Biochemist: The target is a GAF domain-containing protein from Bacillaceae, possibly just one domain of it: MEVIQVEIEQKLHDLCMNTSSDFSAIAHVDQGNQTIRWEYAHGYTNNRFKNMVIRPGKGLSGSVVRFGTTMILDIDTPDRQRTRLQYPIMLAENLVSAVAVPIQMNGKVGGVLLIGSRNEVKYSTEHVEHLKKVADEIAAIKK

The starting design is a 70-residue minibinder: SEEERIRRKLRELVRKGDFDGIIDFIEKEFGVRLSKKQVEILRELFEIIIDENPDIAVDMIMLALEYLLQ

This is the structural model for those sequences.
Amino acid sequence: MEVIQVEIEQKLHDLCMNTSSDFSAIAHVDQGNQTIRWEYAHGYTNNRFKNMVIRPGKGLSGSVVRFGTTMILDIDTPDRQRTRLQYPIMLAENLVSAVAVPIQMNGKVGGVLLIGSRNEVKYSTEHVEHLKKVADEIAAIKK
Amino acid sequence: SEEERIRRKLRELVRKGDFDGIIDFIEKEFGVRLSKKQVEILRELFEIIIDENPDIAVDMIMLALEYLLQ
């Protein structure tokens, strides 16, 4: 076990507390085939995330990796019902609002950091900037 | 059980990559006709998840159906 699992899990816990979110998670990007797997989570209600494999460029996590940008689904998102069903992690954990940002590693997107809520919320610019800061901290830990 | 039978058939269809077969089975088994929009939603979900473990794909399809058929 080469990764400091306890430190990462503590950051996910603190992130939920600091953003008033119900769920937080980190996905890993396989650099060989660009498939995406959820590696760590806090606030999960089932083990579905542990068995998900997401196709390159698909879903919420795939879009973050493909475009290297923040993805938001919240109270302001048009067609929220359909959009949620395109994001398996949101469906699996019954999230109705979420923000995901890239985790940059070695000049590439190596992961995805997500927070989410089971209630309708609007994620502010301040929430997004905090999430990006935590993503950088996670990248430094994972090296 | 009846749910186990349904999940087993869906697993078979998922392994084959037979999306049209999945829709046909759902419509017959649940006595419904899915709208074009509902079929598109299920198709997009099916295309997002890599089928390394067909049980997770079946589980996600069943969750989506609960949502769509309310």
């Amino acid at each position: 076990m080469e990764v400091i699992q306890v430190e990462i899990e503590q950051k996910l816990h603190d992130l939920c507390m600091n953003t008033s979110s119900d769920f937080s998670a980190i996905a890993h990007v396989d650099q060989g085939n660009q498939t995406i797997r959820w590696e760590y989570a806090h606030g999960y209600t089932n083990n579905r995330f542990k068995n998900m494999v997401i196709r390159p460029g698909k879903g919420l996590s795939g879009s973050v990796v493909r475009f290297g940008t923040t993805m938001i689904l919240d109270i302001d998102t048009p067609d929220r019902q359909r959009t949620r069903l395109q994001y398996p992690i949101m469906l699996a954990e019954n999230l109705v609002s979420a923000v995901a940002v890239p985790i940059q590693m070695n000049g590439k997107v190596g992961g995805v950091l997500l927070i989410g809520s089971r209630n309708e919320v609007k994620y502010s610019t301040e929430h997004v900037e905090h999430l990006k800061k935590v993503a950088d901290e996670i990248a430094a830990i994972k090296k | 059980s009846e749910e186990e039978r349904i999940r087993r058939k869906l697993r078979e269809l998922v392994r084959k990559g037979d999306f049209d077969g999945i829709i046909d089975f759902i419509e017959k088994e649940f006595g419904v006709r899915l709208s074009k929009k509902q079929v598109e939603i299920l198709r997009e979900l099916f295309e997002i998840i890599i089928d390394e473990n067909p049980d997770i794909a079946v589980d996600m399809i069943m969750l989506a159906l609960e949502y769509l058929l309310q």

How does it sit?

Structural biologist: Every structure and binding effect here is a prediction from modelled interfaces, not a measurement. The binder presents helix 3, helix 4 and the loop between them. Its Ile48 and Ile50 pair backbone to backbone with target Arg55 and Val53. On helix 4, Met60 lies against target Met52, Pro88, Leu91 and Ala92, while Asp59 forms a salt bridge with target Arg48.

Biochemist: Rate p.Ile49Phe for the first round: helps, hurts, or neutral?

Structural biologist: It's predicted to help, and becomes the current lead. In the binder's loop, Ile49 touches only target Pro88, whereas phenylalanine also reaches Met52 and Ile54. The ring probably fills this hydrophobic patch better, outweighing hydrogen bonds lost elsewhere to target Gln86 and Arg55.

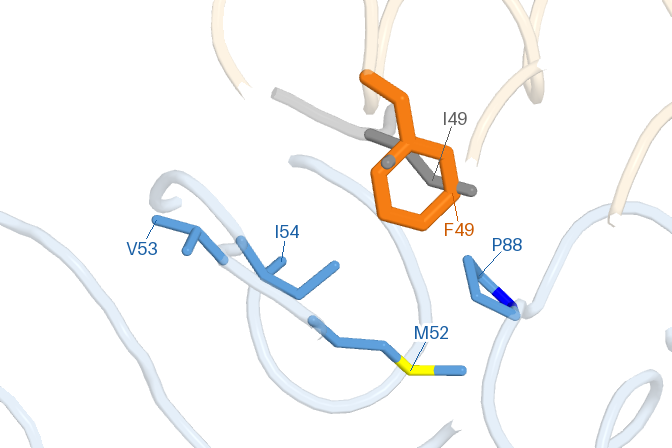
Mutation p.Ile49Phe by target Met52, Ile54 and Pro88, with the old side chain gray, the new one orange and target residues blue. Each close-up shows one of several predicted models, with close polar atoms joined by dashes; the description keeps to bonds found in a majority of the models.

Biochemist: Is binding impaired by p.Glu44Asp?

Structural biologist: Yes, in the prediction. Glu44, on helix 3, rests against target Gln86, and the shorter aspartate hydrogen-bonds to it instead. That bond apparently doesn't repay the lost packing.

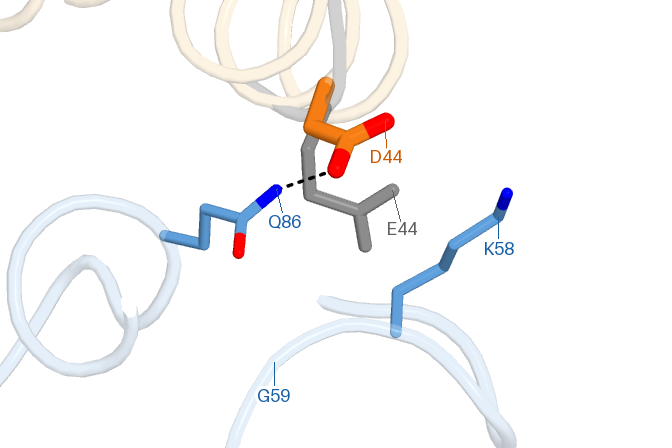
Mutation p.Glu44Asp near target Lys58, Gly59 and Gln86.

Biochemist: Does the p.Met60Ile variant bind less well than the current lead?

Structural biologist: Yes, it's expected to. Methionine extends from helix 4 to target Met52, Pro88, Leu91 and Ala92, but isoleucine keeps only Pro88. A short, branched side chain seems unable to span this hollow.

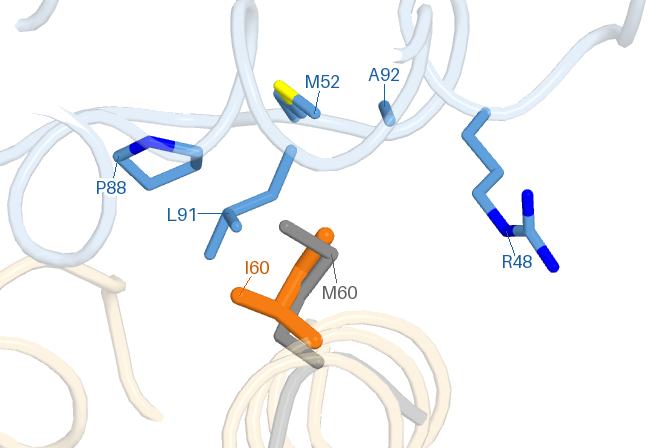
Mutation p.Met60Ile among target Met52, Pro88, Leu91 and Ala92.

Biochemist: Before I order p.Asn53Phe with p.Leu63Tyr, do they hurt binding?

Structural biologist: Yes, predicted binding suffers badly. In the current lead, loop residue Asn53 hydrogen-bonds to the backbone of target Asn51, and Leu63 on helix 4 meets target Arg48 and Leu91. The variant can't be placed reliably, so this round doesn't show which ring is responsible.

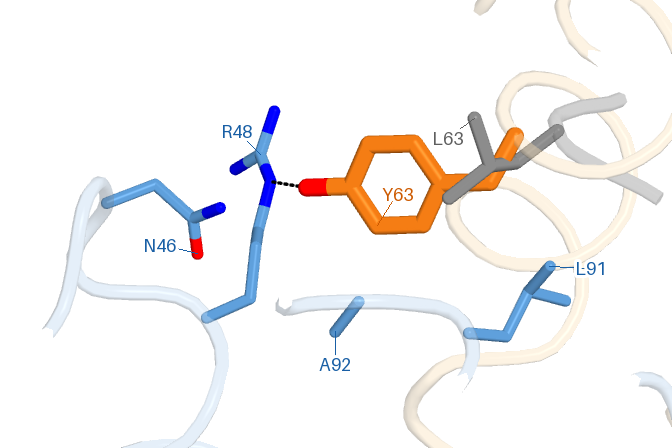
Mutation p.Leu63Tyr near target Arg48, Leu91 and Ala92.

Biochemist: Does p.Ile41Leu with p.Ala64Val strengthen or weaken the complex?

Structural biologist: The pair weakens the modelled complex. On helix 3, leucine keeps Ile41's contacts with target Leu85 and Gln86 but loses Arg82. On helix 4, Ala64 grazes target Leu91, and valine merely brushes that and Leu85. The added bulk seems to buy little, though I can't separate the mutations.

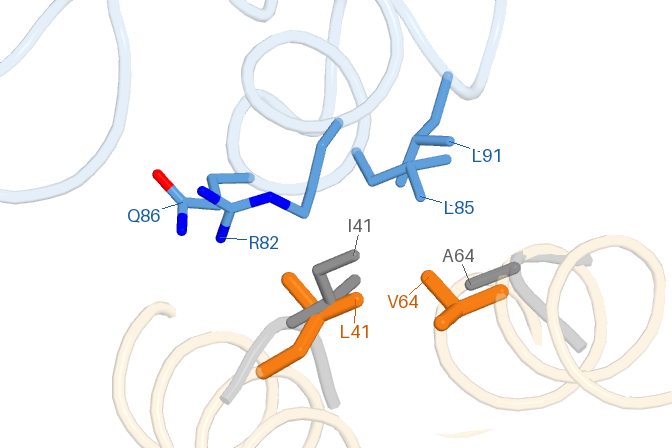
Mutations p.Ile41Leu and p.Ala64Val by target Arg82, Leu85, Gln86 and Leu91.

Biochemist: How would you rate p.Asp59Ala?

Structural biologist: It hurts greatly in the prediction. Alanine can't make the aspartate's salt bridge to target Arg48, and no trustworthy binding mode emerges. That charge pair may anchor helix 4.

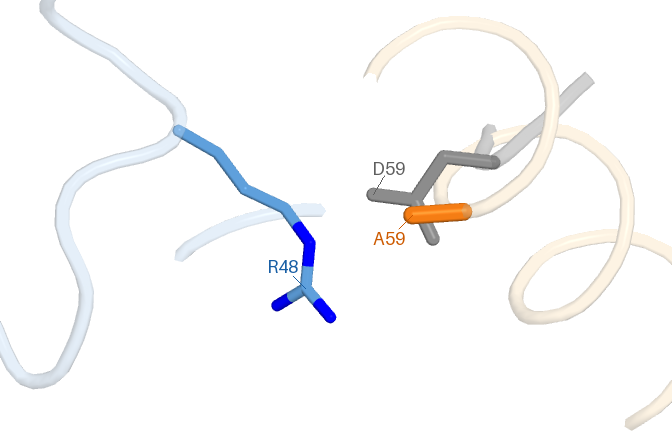
Mutation p.Asp59Ala opposite target Arg48.

Biochemist: Is binding impaired by p.Glu44Gln plus p.Glu47Val?

Structural biologist: Yes, as computed. Both are on helix 3. Glutamine lies against target Gln86 as Glu44 does, while valine trades Glu47's salt bridge with target Lys58 for a glancing touch. I suspect that bridge, but neither mutation is tested alone.

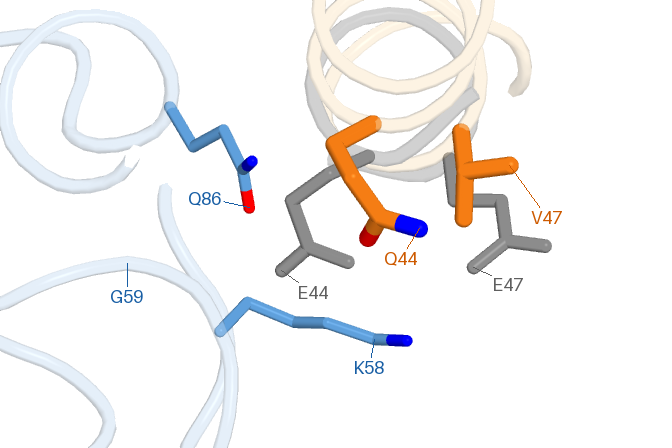
Mutations p.Glu44Gln and p.Glu47Val near target Lys58 and Gln86.

Biochemist: Does the variant with p.Ile48Thr and p.Phe49Tyr bind less well?

Structural biologist: Yes, far less well by prediction, and the pose shifts. At the end of helix 3, Ile48 contacts target Lys58 and Pro88; threonine meets Met52 and Pro88 and pairs with Val53's backbone. Tyrosine leaves target Ile54 and Pro88, lying against Asn51 and Met52 and hydrogen-bonding to Arg48's backbone. Either new hydroxyl might suit this greasy patch poorly.

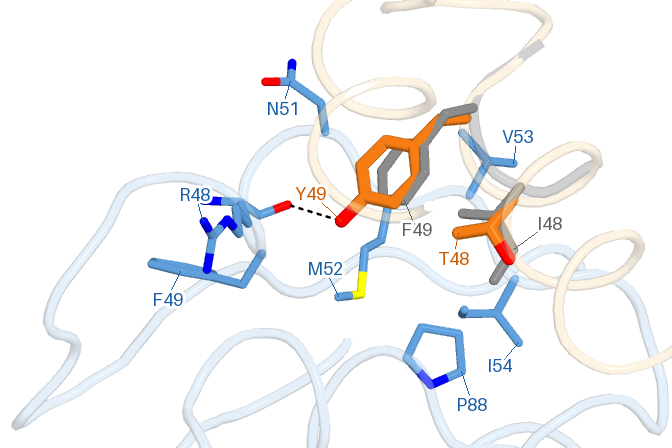
Mutations p.Ile48Thr and p.Phe49Tyr near target Arg48, Met52 and Pro88, with the old binder laid onto the new pose.

Biochemist: Before p.Ile50Val goes on the order sheet, does it hurt?

Structural biologist: No, it's predicted to help, and joins Phe49 in the current lead. In this comparison neither side chain holds a consistent contact from the loop to the target, so the contacts don't explain the gain.

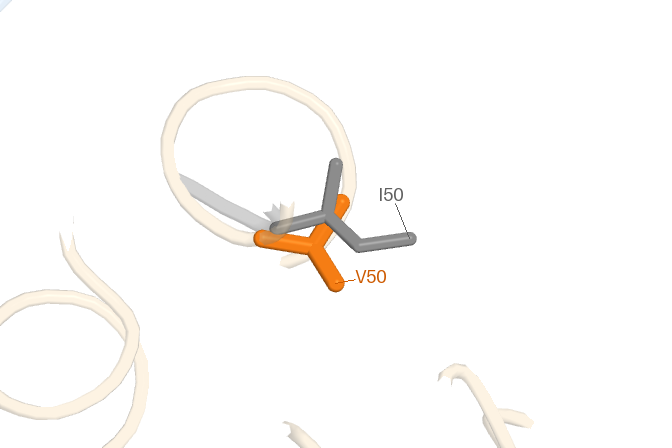
Mutation p.Ile50Val, with no target residue close enough to draw.

Biochemist: Does p.Phe49Asp strengthen or weaken the complex?

Structural biologist: It sharply weakens the predicted complex. Aspartate gains a salt bridge to target Arg55 and backbone pairing with Val53, but abandons Met52, Ile54 and Pro88. Polar bonds appear to be a poor substitute for covering that patch.

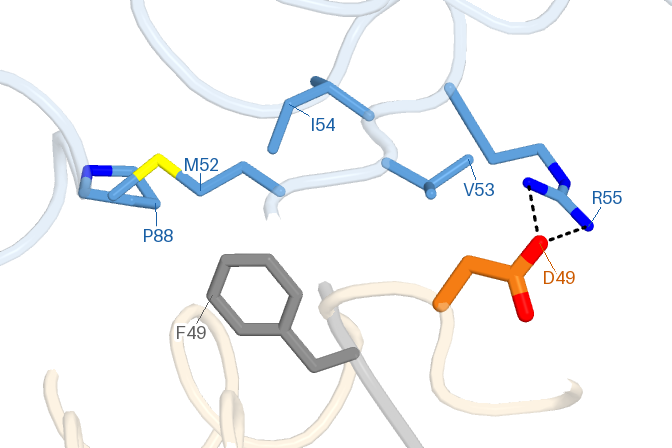
Mutation p.Phe49Asp by target Met52, Ile54, Arg55 and Pro88.

Biochemist: What's your rating for p.Asp59Trp?

Structural biologist: It's expected to hurt severely. Aspartate both leans on target Arg48 and balances its charge; with tryptophan, the placement becomes uncertain. Since small and large neutral replacements both lose, the charge probably matters.

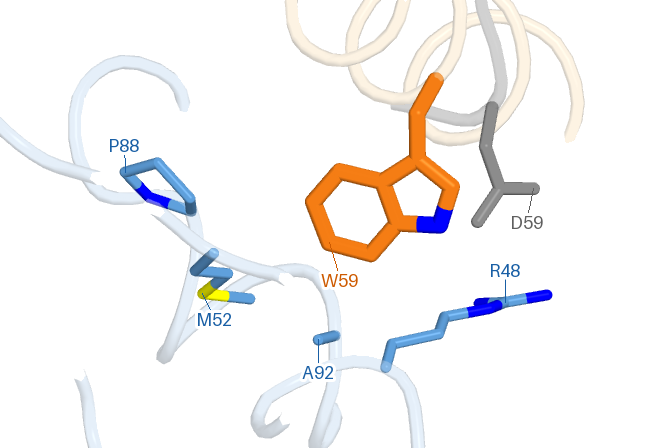
Mutation p.Asp59Trp near target Arg48, Met52 and Ala92.

Biochemist: Is binding impaired by p.Pro54Ala together with p.Ile56Met?

Structural biologist: Not at all; predicted binding is enhanced, and both enter the current lead. Early in helix 4, neither proline nor alanine at 54 keeps hold of the target. Ile56 touches target Asn51, while methionine adds Arg48 and Met52, and binder Asn53 now hydrogen-bonds to target Val53's backbone. Longer reach could help, as could removing proline's constraint, so the credit stays with the pair.

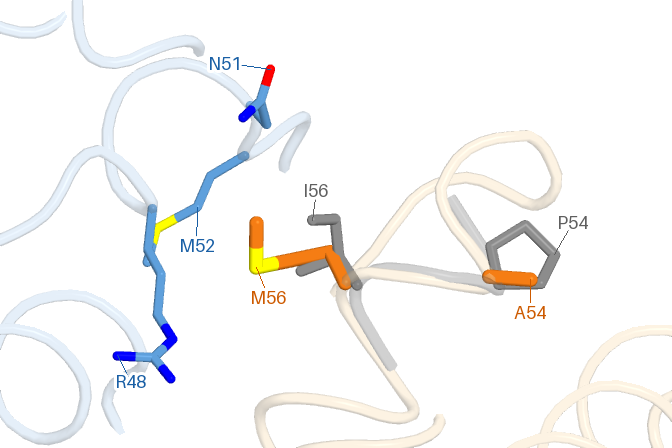
Mutations p.Ile56Met and p.Pro54Ala, with target Arg48, Asn51 and Met52.

Biochemist: Does p.Leu63Val bind less well than the current lead?

Structural biologist: Yes, in the model. Both residues contact target Leu91, so the contacts alone don't account for it. Valine is shorter and less favorable in helices, which may loosen the fit.

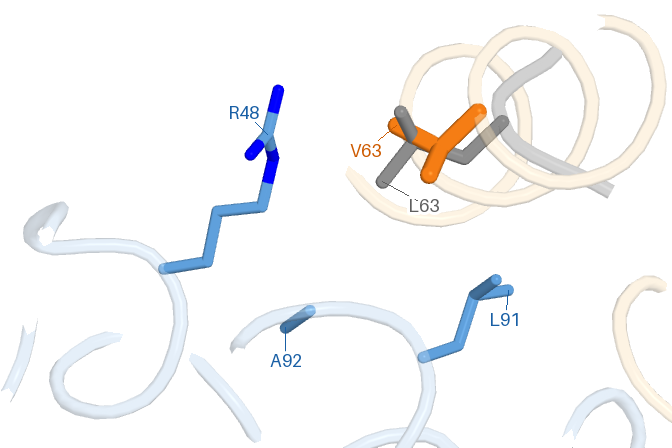
Mutation p.Leu63Val beside target Arg48, Leu91 and Ala92.

Biochemist: Before I order p.Tyr67Ile, will binding suffer?

Structural biologist: No, it's predicted to be essentially neutral, and the current lead keeps tyrosine. Late in helix 4, Tyr67 covers target Leu85 and Leu91 and hydrogen-bonds to Asn94. Isoleucine retains only Leu85, while binder Met60 regains target Met52. The tyrosine's extra contacts look dispensable.

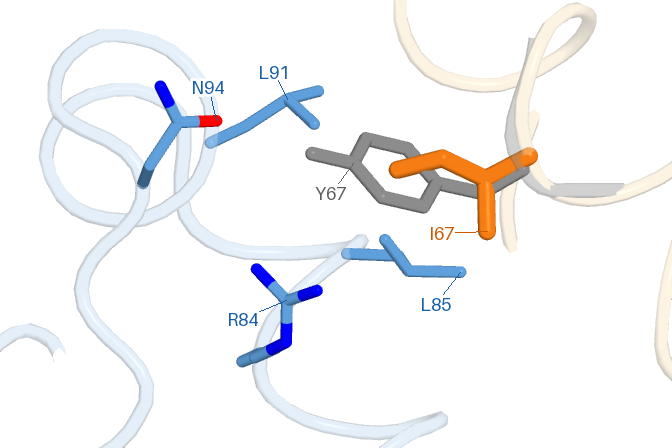
Mutation p.Tyr67Ile by target Leu85, Leu91 and Asn94.

Biochemist: Does p.Val50Phe strengthen or weaken the complex?

Structural biologist: It weakens the computed complex. In the current lead, Val50 touches target Val53 and Arg55 and pairs with Val53's backbone. Phenylalanine spreads onto Thr35, Ile54 and Pro56 too, but that pairing disappears, as does binder Glu47's backbone bond to target Arg55. Bulk may pry the backbones apart.

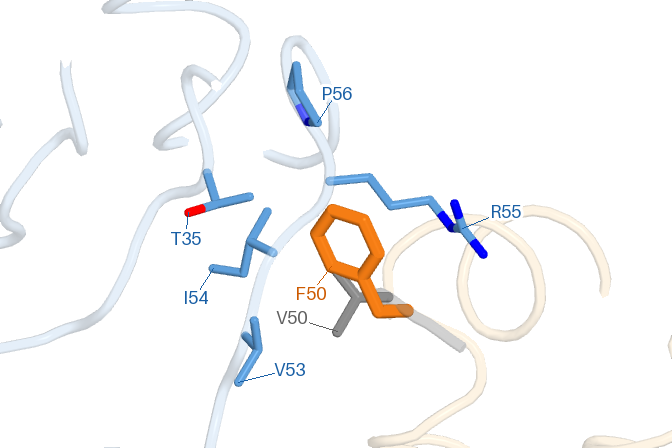
Mutation p.Val50Phe against target Thr35, Val53, Arg55 and Pro56.

Biochemist: Rate p.Leu63Tyr on its own.

Structural biologist: It hurts heavily in the prediction. Tyrosine leaves target Leu91 to lie against Arg48 and hydrogen-bond with it, and binder Tyr67 loses Leu91 too. The ring seems too large for leucine's place. It could account for the earlier loss alongside p.Asn53Phe, whose own effect remains unknown.

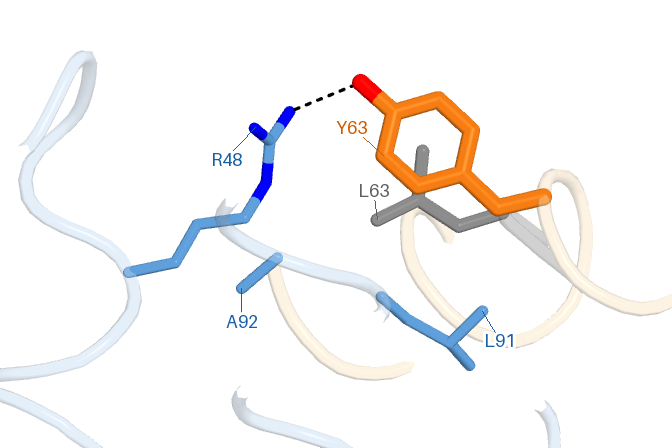
Mutation p.Leu63Tyr beside target Arg48, Leu91 and Ala92.

Biochemist: Is binding impaired by p.Leu63Pro?

Structural biologist: Yes, the predicted loss is large. Where leucine sits against target Leu91, proline only skims it and Arg48. Lacking a backbone amide hydrogen, proline probably also distorts helix 4.

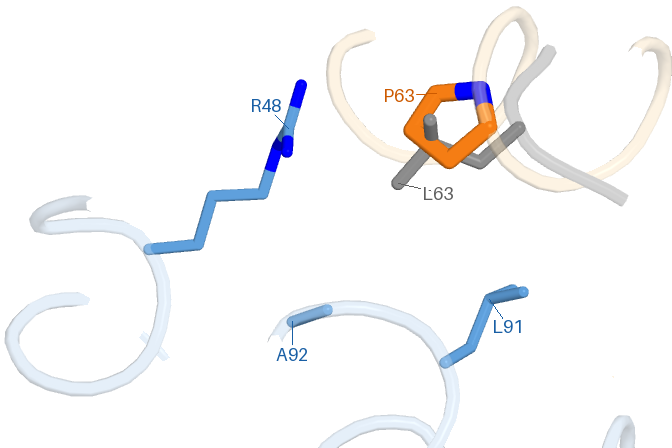
Mutation p.Leu63Pro near target Arg48 and Leu91.

Biochemist: Does p.Met56Gln with p.Leu63Glu bind less well?

Structural biologist: Yes, that's the prediction. Glutamine keeps target Asn51 but gives up Arg48 and Met52. Glutamate still touches target Leu91 and adds a salt bridge to Arg48. That bridge apparently can't offset making both positions polar, though their shares are unresolved.

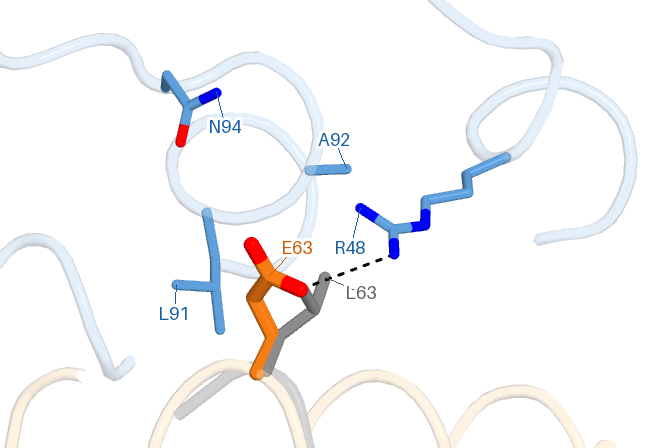
Mutation p.Leu63Glu by target Arg48 and Leu91.

Biochemist: Before I put p.Met60Lys on the order sheet, does it hurt?

Structural biologist: Yes, predicted binding suffers greatly. Methionine nestles against target Pro88, Leu91 and Ala92, while the lysine variant has no dependable pose. Lysine has the length, but would presumably bury a positive charge in a hydrophobic hollow near target Arg48.

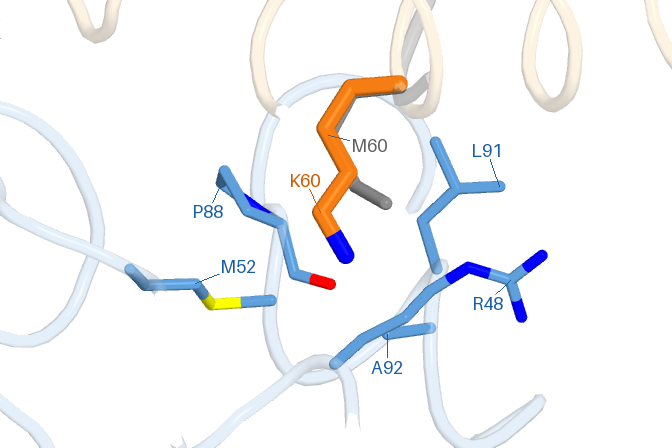
Mutation p.Met60Lys near target Arg48, Pro88, Leu91 and Ala92, with the variant laid onto the earlier design's pose.

Biochemist: Which design comes out best overall?

Structural biologist: The one carrying p.Ile49Phe, p.Ile50Val, p.Pro54Ala and p.Ile56Met. It's predicted to bind far better than the start, with a confidently modelled interface.

Its sequence is: SEEERIRRKLRELVRKGDFDGIIDFIEKEFGVRLSKKQVEILRELFEIFVDENADMAVDMIMLALEYLLQ

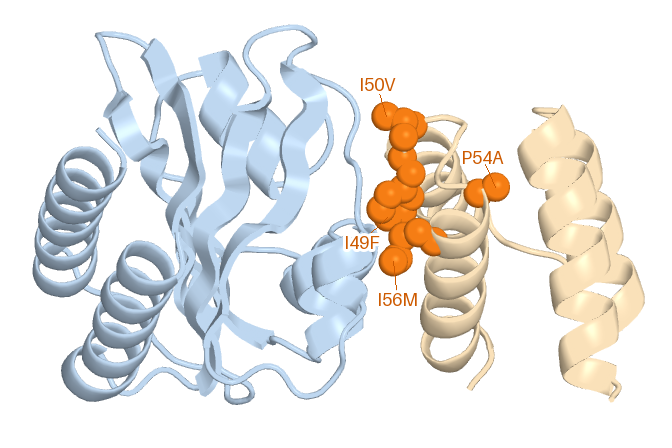
The whole final complex, with the target pale blue, the binder pale orange and side chains that differ from the start as orange spheres.

Biochemist: So what does this target want from a binder?

Structural biologist: The predictions favor hydrophobic cover of target Met52, Pro88, Leu91 and Ala92, supplied by binder phenylalanine at 49, methionine at 60 and leucine at 63. They favor aspartate at 59 facing target Arg48, and a small valine at 50, where the backbone pairs with target Val53. Methionine at 56 does well, at least together with alanine at 54. Helix 3 fares best keeping Ile41, Glu44, Glu47 and Ile48, although only Glu44 is tested alone. Position 67 accepts tyrosine or isoleucine against target Leu85.

They disfavor charge at 49 or 60, a short branched residue at 60 or 63, a ring at 50 or 63, and losing the acid at 59. A new hydrogen bond or salt bridge tends not to pay when it costs well-fitted packing.